Researcher: The target is a DUF4304 domain-containing protein from the Bacteroidota/Chlorobiota group, and the binder is an 87-residue minibinder.

Target sequence: MNQIKALYKYLISYFKNDWKFKDYPLKTWNNQNAEIDELKFGASFTNWTMFVAHGNRKEVAIDNLKIQFKDYKAKNDVLPRPGKKVPIQYAESTEIEKYEDIAIDFFDEIIEMDYFSCFISDHSSLHEFDIDTLEAVEKIKSKYHIELDEDLILVDIFKQIKFASA

Starting binder sequence: MFRLLNRLFRKRRKITFDEFIELFVQFLKKNKDEEERKFIFFFFARVVFHIAKKNGQSEENAKNVLYDAAQKFKGGEKLALEYFEKQ

This is the structural model for those sequences.
Amino acid sequence: MNQIKALYKYLISYFKNDWKFKDYPLKTWNNQNAEIDELKFGASFTNWTMFVAHGNRKEVAIDNLKIQFKDYKAKNDVLPRPGKKVPIQYAESTEIEKYEDIAIDFFDEIIEMDYFSCFISDHSSLHEFDIDTLEAVEKIKSKYHIELDEDLILVDIFKQIKFASA
Amino acid sequence: MFRLLNRLFRKRRKITFDEFIELFVQFLKKNKDEEERKFIFFFFARVVFHIAKKNGQSEENAKNVLYDAAQKFKGGEKLALEYFEKQ
């Protein structure tokens, strides 16, 4: 039921350029075991699960979600497409993903961890890993012949490696 | 924060929020030490607020997400109330 409504809202969204609260696939639920009265009912958008509100009645939960949506829309230039699954962005990783081939080799040889098994982002640094940083720095300089900044941000290291190999 | 997150989920590079919540809930259910459960929950709360900030969402939205997650395990609403009273 909820996914069918989400698909419908998704398809209709292509005929609009300015999405409003009603354009999103609303879902509501009753928390039968709620200990706090204001948490008895919940409201969210299907496939956008980080966007949730509660209330002591279904209508209150929906109204609270509307308030949050208006605030979100006022602060953000881009809204996710209605009905489409919204990925969780716990940190930006767009830049580091551009250097994936370098990152795979780097993690294997320098960090000695599987790149695909780590939580990494554009802000990740070598300091975040349980390794001897001084020893790692020596290995990096010897292998890649690059200069390293004091903060050891992985994206910057990968950029230097790519530049040096060009 | 990311160091602790890496220790808890080191073998998972990309997960959905629902998967993250489920792993966390299962981790709490398996831990029987009350003080350690509280510490882990408070750490989780900080992660939720960080994720919400990165996704352009308000502190009120992050609070609602934490309450929603807390309702998925026994005693979770009490821990959430305790967390917010101490902040």
């Amino acid at each position: 039921m909820n996914q069918i409504k989400a698909l419908y809202k998704y398809l209709i969204s292509y005929f609009k350029n300015d999405w409003k609260f009603k354009d999103y696939p609303l879902k509501t639920w009753n928390n039968q075991n709620a200990e706090i009265d204001e948490l008895k009912f919940g409201a969210s958008f299907t496939n956008w699960t980080m966007f949730v509100a509660h209330g002591n009645r279904k209508e209150v939960a929906i109204d609270n979600l509307k308030i949050q949506f208006k605030d979100y829309k006022a602060k953000n230039d881009v809204l996710p497409r209605p009905g489409k699954k919204v990925p969780i962005q716990y940190a930006e990783s767009t830049e580091i993903e551009k250097y994936e081939d370098i990152a795979i080799d780097f993690f294997d040889e320098i960090i000695e961890m599987d790149y695909f098994s780590c939580f990494i982002s554009d802000h990740s640094s070598l300091h975040e890993f349980d390794i001897d940083t001084l020893e790692a720095v020596e290995k990096i300089k010897s292998k890649y012949h690059i200069e390293l900044d004091e903060d050891l941000i992985l994206v910057d290291i990968f950029k230097q490696i790519k530049f040096a190999s060009a | 924060m990311f160091r602790l997150l890496n220790r808890l989920f080191r073998k998972r590079r990309k997960i959905t929020f629902d998967e993250f919540i489920e792993l966390f809930v299962q981790f709490l259910k398996k831990n029987k030490d009350e003080e350690e459960r509280k510490f882990i929950f408070f750490f989780f709360a900080r992660v939720v607020f960080h994720i919400a900030k990165k996704n352009g969402q308000s502190e009120e939205n992050a609070k609602n997400v934490l309450y929603d997650a807390a309702q998925k395990f026994k005693g979770g609403e009490k821990l959430a109330l305790e967390y917010f009273e101490k902040q």

Modeller: The structures and the outcomes are both computed: each effect is a structure prediction model's judgment of the interface, and no experiment has confirmed any of them.

Researcher: Take M1S/F9L first. Met1 is at the binder's start and Phe9 is in its first helix. What happens?

Modeller: The double mutant is predicted to bind better than the starting design, so it becomes the current lead. Phe9 sits against target Phe119, while Leu9 only grazes target Tyr90. Residue 1 has no lasting contact either way. The binder also shifts, and its Phe43 and Val47 now cover Phe119. The smaller Leu9 may make room for that, but the two mutations are not separated.

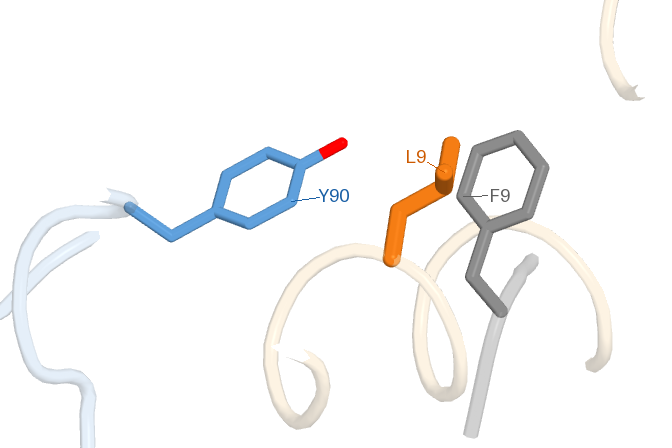
Close-up of F9L with the old side chain gray, the new one orange and target Tyr90 blue, the old binder laid onto the new pose. In every panel, a dashed line is a polar contact in that particular model; the text counts only contacts that most of the models share.

Researcher: Next is I15L/K38R/K54A. Residue 15 is in the loop after the first helix, and 38 and 54 are in the third helix.

Modeller: The calculation favors this triple mutant, and all three mutations are carried forward. Ile15 touches target Ile88 and pairs with it backbone to backbone; Leu15 has a backbone hydrogen bond to Tyr90 instead. Residue 38 stays clear of the target, and residue 54 has only light contact before and after. Binder His50 gains hydrogen bonds to target Ser121 and Glu128. Those new polar links may help, though the contacts don't show which mutation matters.

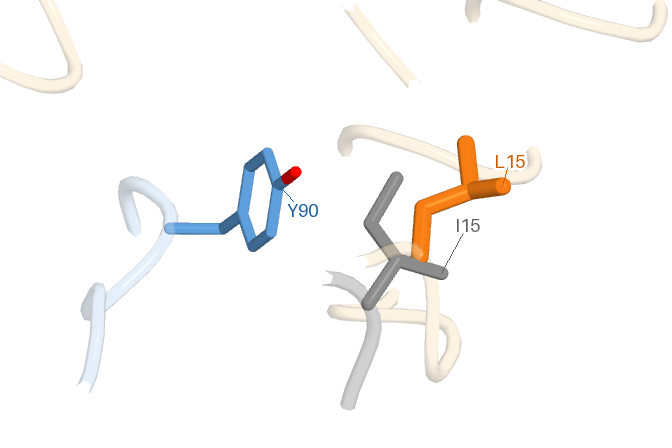
Close-up of I15L beside target Tyr90, the old binder laid onto the new pose.

Researcher: What about D68A, in the fourth helix?

Modeller: This mutant ranks worse than the current lead, which stays in place. Asp68 rests against target Val52, whereas Ala68 has only a slight touch on His54. Alanine's shorter side chain probably gives up useful contact here. Binder Asn64 also changes partners, losing Ala53 but gaining a hydrogen bond to the backbone of Val52.

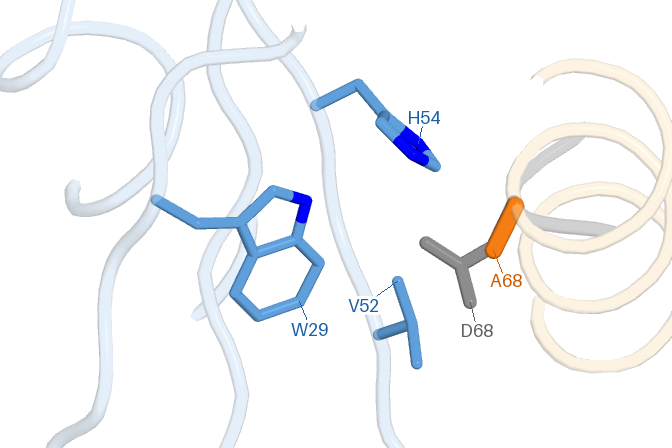
Close-up of D68A with target Trp29, Val52 and His54.

Researcher: And R10Y/R46W/A52I? Arg10 is in the first helix, the other two in the third.

Modeller: It is predicted to bind much more weakly, so none of the three is kept. Arg10 hydrogen-bonds to target Tyr115 and to the backbone of Cys118, and it lies against Ser93 and Ile120. Tyr10 drops all of that for Phe119. Trp46 brushes Glu128, and Ile52 gains contact with Met50. Losing arginine's polar links is a plausible part of the cost, but the trial can't divide the blame.

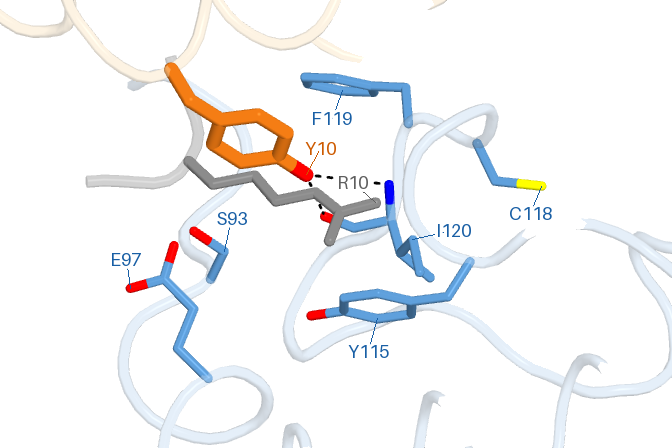
Close-up of R10Y with target Ser93, Glu97, Tyr115, Cys118, Phe119 and Ile120.

Researcher: Now I51F/A54Q/D68K, which touches the third and fourth helices.

Modeller: Affinity is expected to fall sharply, and the current lead stands. In that lead, Ile51 lies on target Met50 and Tyr90, Ala54 makes light contact around Gln89 to Ala91, and Asp68 meets Val52. For the mutant, the model doesn't settle on a reliable placement, so its new contacts can't be read. All three side chains become larger, which may crowd the interface, but that is only a guess.

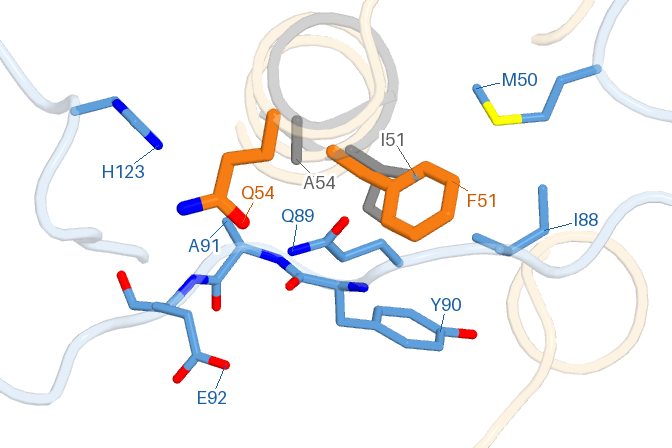
Close-up of I51F and A54Q, the mutant laid onto the earlier design's pose, with target Met50, Ile88, Gln89, Tyr90, Ala91, Glu92 and His123.

Researcher: Does R13K, in the loop after the first helix, change anything?

Modeller: Hardly: it ranks level with the current lead and isn't carried forward. Arg13 has only a light touch on target Tyr90, while Lys13 forms a salt bridge with Glu92. Both side chains are positively charged, which may be why the swap is tolerated. The added salt bridge brings no predicted gain.

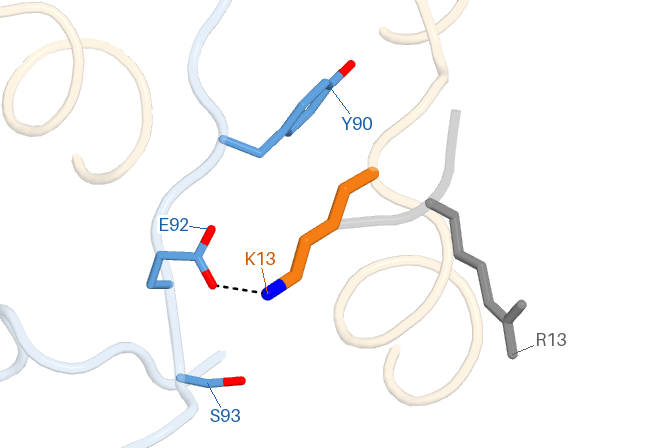
Close-up of R13K with target Tyr90, Glu92 and Ser93.

Researcher: F17M is a single mutation at the second helix. How does it do?

Modeller: It is predicted to bind more tightly and becomes the current lead. Phe17 covers target Met50 and Ile88. Met17 keeps both, adds Thr49, and its backbone hydrogen-bonds to Thr49. Methionine's flexible, unbranched side chain may fit this patch better than a rigid ring. Nearby, binder Thr16 gains contact with Lys85, and Leu15 pairs with Ile88 through the backbone.

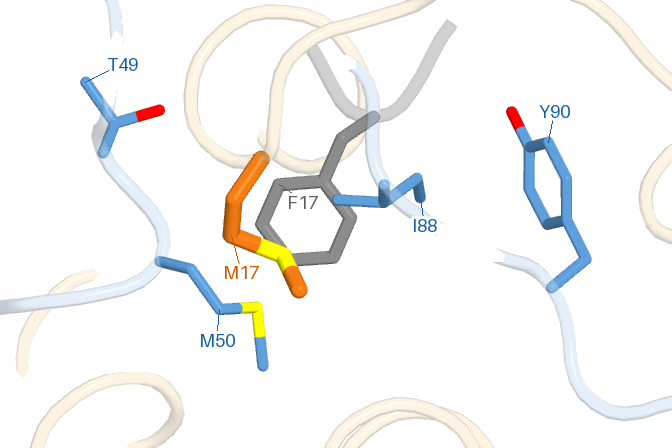
Close-up of F17M with target Thr49, Met50, Ile88 and Tyr90.

Researcher: Then R12K/Q71F, with residue 12 in the first loop and 71 in the fourth helix?

Modeller: The pair ranks better, and both mutations join the current lead. Lys12 keeps the salt bridge to target Glu92 and adds contact with Tyr90. Gln71 hydrogen-bonds to Asn31 and to the backbone of Leu39; Phe71 trades those bonds for contact with Asn31, Ala34 and Leu39. An aromatic ring plausibly suits the nonpolar Ala34 and Leu39, but the gain belongs to the pair.

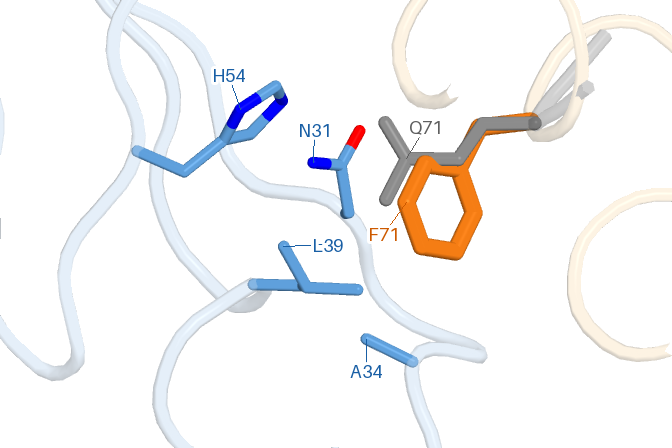
Close-up of Q71F with target Asn31, Ala34, Leu39 and His54.

Researcher: Consider M17L/E19D, both in the second helix.

Modeller: The calculation strongly disfavors it, and the current lead holds. Leu17 still reaches target Thr49, Met50 and Ile88 but loses the backbone hydrogen bond to Thr49. Glu19 has a salt bridge with Lys85, and Asp19 has no lasting contact. Aspartate carries the same charge on a shorter side chain, so it may not reach. This pair alone can't say which mutation costs more.

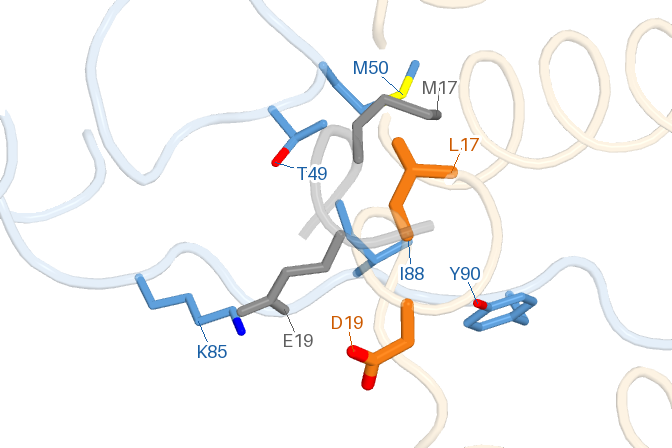
Close-up of M17L and E19D with target Thr49, Met50, Lys85, Ile88 and Tyr90.

Researcher: What if residue 19 is changed by itself, as E19A?

Modeller: That single mutation is predicted to reduce affinity greatly, so Glu19 stays. Alanine has no charge to offer target Lys85, and the salt bridge disappears. Binder Thr16 also leaves Lys85, and the backbone hydrogen bonds from Met17 and Asp18 to Thr49 are lost. The missing charge is the likeliest reason, perhaps along with the disturbance around it.

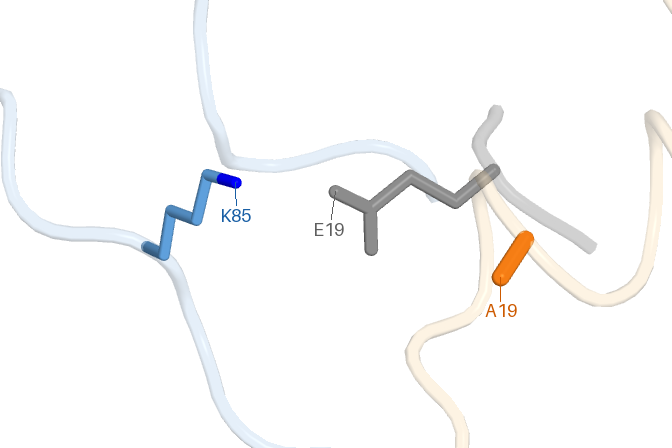
Close-up of E19A with target Lys85.

Researcher: And K53R in the third helix?

Modeller: No real difference is predicted, and the current lead is unchanged. Lys53 and Arg53 both lie against target His123. Size and charge are similar, so an even result is unsurprising.

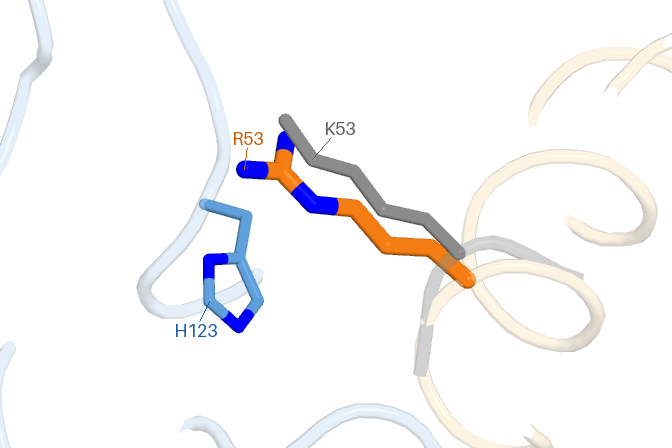
Close-up of K53R with target His123.

Researcher: Try T16Q/M17Q, where the first loop meets the second helix.

Modeller: This one also comes out about even and isn't adopted. Gln16 keeps target Lys85 and adds Pro87. Gln17 holds Met50 and Ile88, adds Val86, and hydrogen-bonds to the backbone of Thr49 and Met50. Glutamine is flexible and unbranched like methionine, and its new polar links may offset what is lost. Oddly, the Glu19 salt bridge to Lys85 is missing here without a net penalty, so that bridge's value may depend on its surroundings.

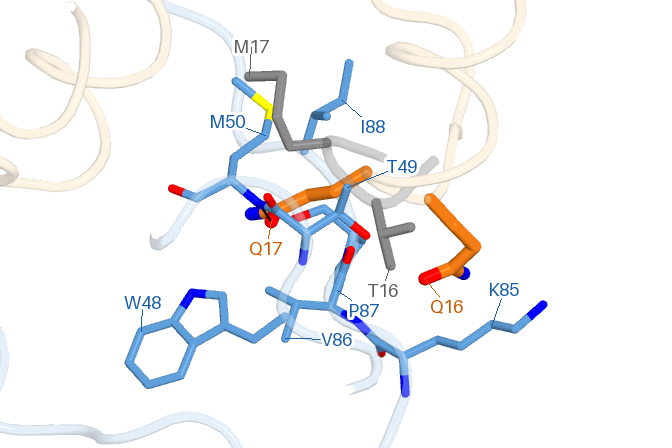
Close-up of T16Q and M17Q with target Trp48, Thr49, Met50, Lys85, Val86, Pro87 and Ile88.

Researcher: F20N/E77S joins the second helix with the fifth. What is the result?

Modeller: Predicted binding is far weaker, and neither mutation is kept. Phe20 sits on target Ile88; Asn20 gives that up for a hydrogen bond to Tyr90. Glu77 touches Ala34 and Glu35 and hydrogen-bonds to the backbone of Glu35 and Ile36, despite the like charge of Glu35 nearby. Ser77 keeps only the contact with Glu35. Its shorter side chain may be unable to hold those bonds, but the loss is shared with F20N.

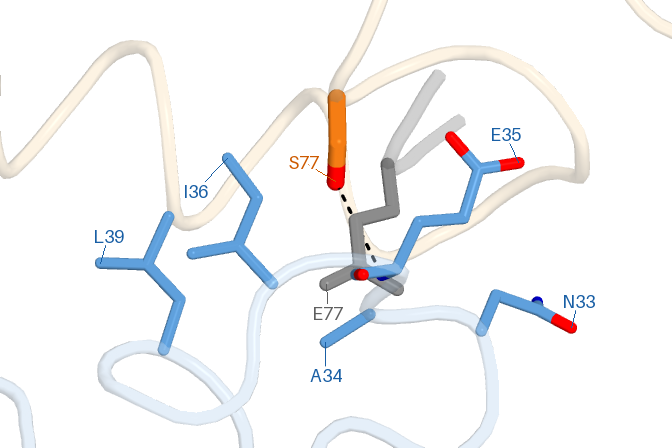
Close-up of E77S with target Asn33, Ala34, Glu35, Ile36 and Leu39.

Researcher: A52G is a small mutation in the third helix. Does it matter?

Modeller: It ranks about the same, so Ala52 remains. Both residues make only faint contact with target Met50, which leaves little at the interface to change.

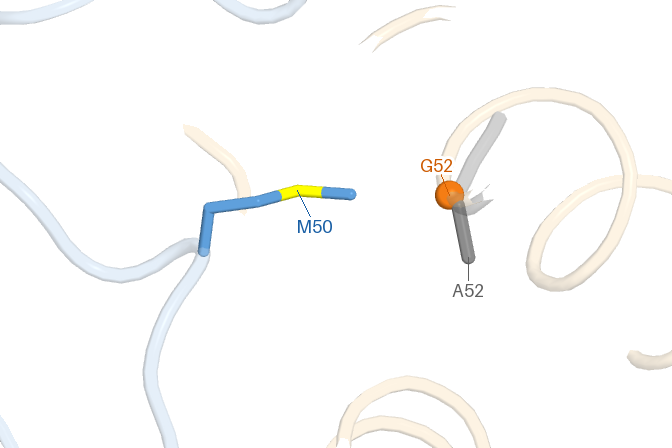
Close-up of A52G with target Met50.

Researcher: How about F2R/R46Y, in the first and third helices?

Modeller: It ranks far worse, and the current lead survives. Phe2 rests on target Ser117, while Arg2 finds no stable partner. Arg46 has a salt bridge with Glu128 and a hydrogen bond to the backbone of Phe119; Tyr46 has only contact with Phe119. Tyrosine can't replace arginine's positive charge opposite Glu128, a likely part of the penalty, though F2R may contribute too.

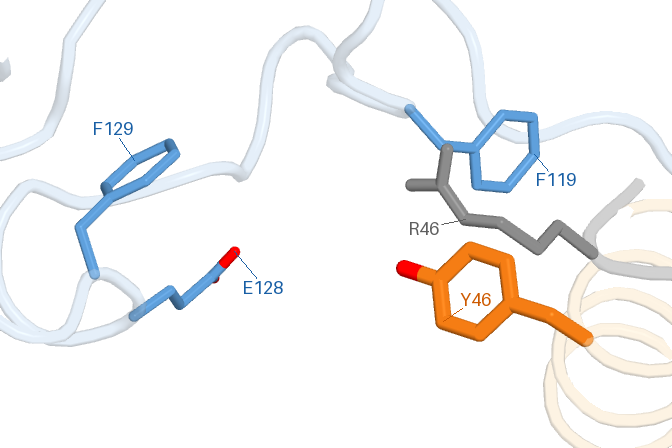
Close-up of R46Y with target Phe119, Glu128 and Phe129.

Researcher: Next, L15Q/H50W, one in the first loop and one in the third helix.

Modeller: A large drop in affinity is expected, and both mutations are left out. Gln15 keeps the backbone pairing with target Ile88 and adds a hydrogen bond to Tyr90. His50 hydrogen-bonds to Ser121 and Glu128; Trp50 loses both, keeping Phe119 and adding Ala91. The lost polar links at residue 50 may weigh more than the added surface, but the pair isn't separated.

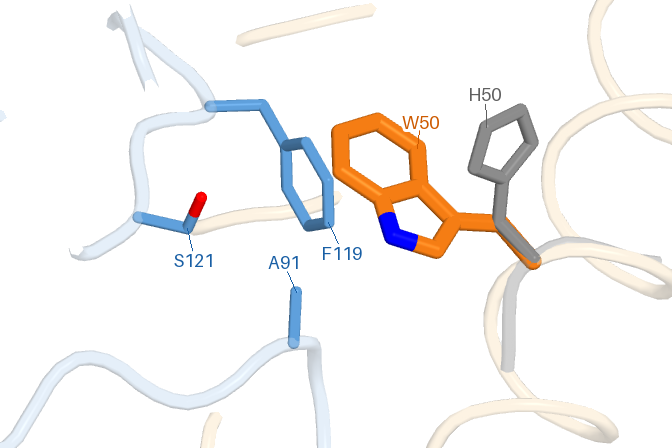
Close-up of H50W with target Ala91, Phe119 and Ser121, the old binder laid onto the new pose.

Researcher: E19D/K53R/E77A revisits three positions. Where does it land?

Modeller: Far below the current lead in predicted binding, so nothing changes. Asp19 again lacks the salt bridge to target Lys85, and Arg53 still meets His123. Ala77 loses every contact Glu77 has with Ala34, Glu35 and Ile36. K53R is neutral alone, so suspicion falls on the other two, singly or together.

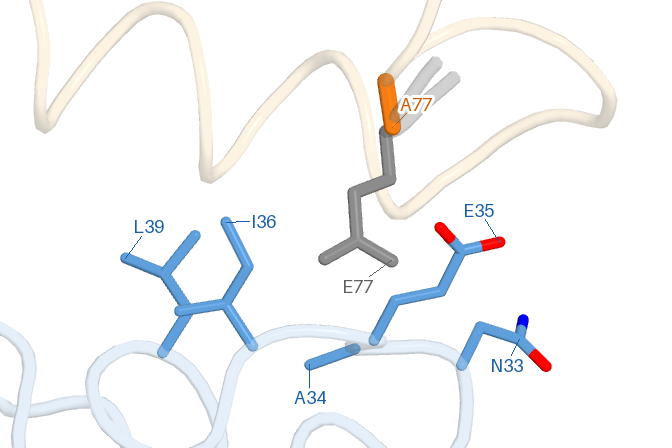
Close-up of E77A with target Asn33, Ala34, Glu35, Ile36 and Leu39.

Researcher: And N6A/M17A/Y67E, spread over the first, second and fourth helices?

Modeller: The calculation disfavors it heavily, and the current lead is kept. Asn6 hydrogen-bonds to the backbone of target Phe116 and Cys118; Ala6 can only touch Ser117. Ala17 still meets Thr49, Met50 and Ile88, without the backbone hydrogen bond to Thr49. Glu67 stays on Leu39, but a charge there is a poor match for a nonpolar side chain. Any of the three could contribute.

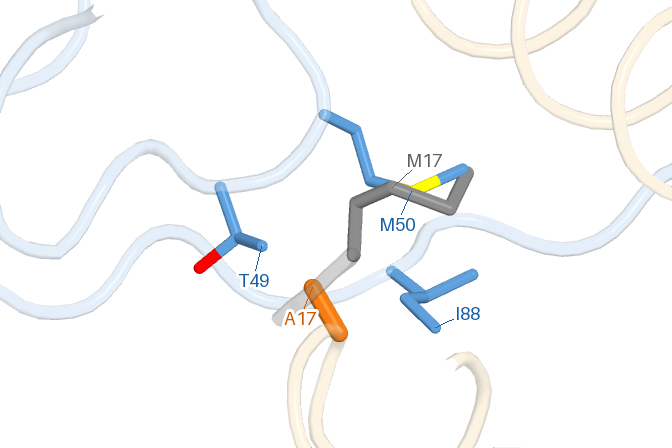
Close-up of M17A with target Thr49, Met50 and Ile88.

Researcher: Which design is the best overall, then?

Modeller: The one that took on R12K/Q71F. It carries M1S, F9L, R12K, I15L, F17M, K38R, K54A and Q71F, and is predicted to bind far better than the starting design.

Final binder sequence: SFRLLNRLLRKKRKLTMDEFIELFVQFLKKNKDEEERRFIFFFFARVVFHIAKANGQSEENAKNVLYDAAFKFKGGEKLALEYFEKQ

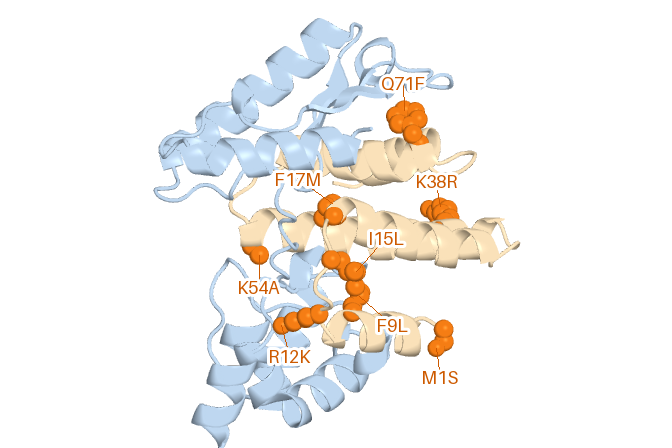
The whole final complex, target pale blue and binder pale orange, with the side chains that differ from the start as orange spheres.

Researcher: So what does this target want from a binder?

Modeller: The predictions favor a nonpolar center ringed by well-placed charges and hydrogen bonds. At the center, binder residues 17, 20 and 51 cover target Met50 and Ile88. Position 17 favors methionine over phenylalanine and seems to accept glutamine; leucine and alanine appear only in losing combinations. Keeping Phe20 and Ile51 is the safer choice, though neither is tested alone.

Around that center, Glu19 facing Lys85 has the clearest support, since alanine alone is costly. Arg46 facing Glu128, and Arg10 and His50 with their hydrogen bonds, look worth keeping, but their replacements are tested only in groups. A positive charge at 12 suits Glu92, and 13 accepts lysine or arginine.

At the edges, Phe71 seems to suit Ala34 and Leu39, and Glu77 and Asn6 reach the target's backbone. Asp68 is better than alanine. Positions 52 and 53 tolerate the small changes A52G and K53R.

What to avoid, as far as the predictions go, is removing the charge at 19, trading the polar side chains at 10, 46 or 50 for large aromatic ones, or shortening residue 77. Apart from the warning about 19, these rest on combined mutations and deserve testing one at a time.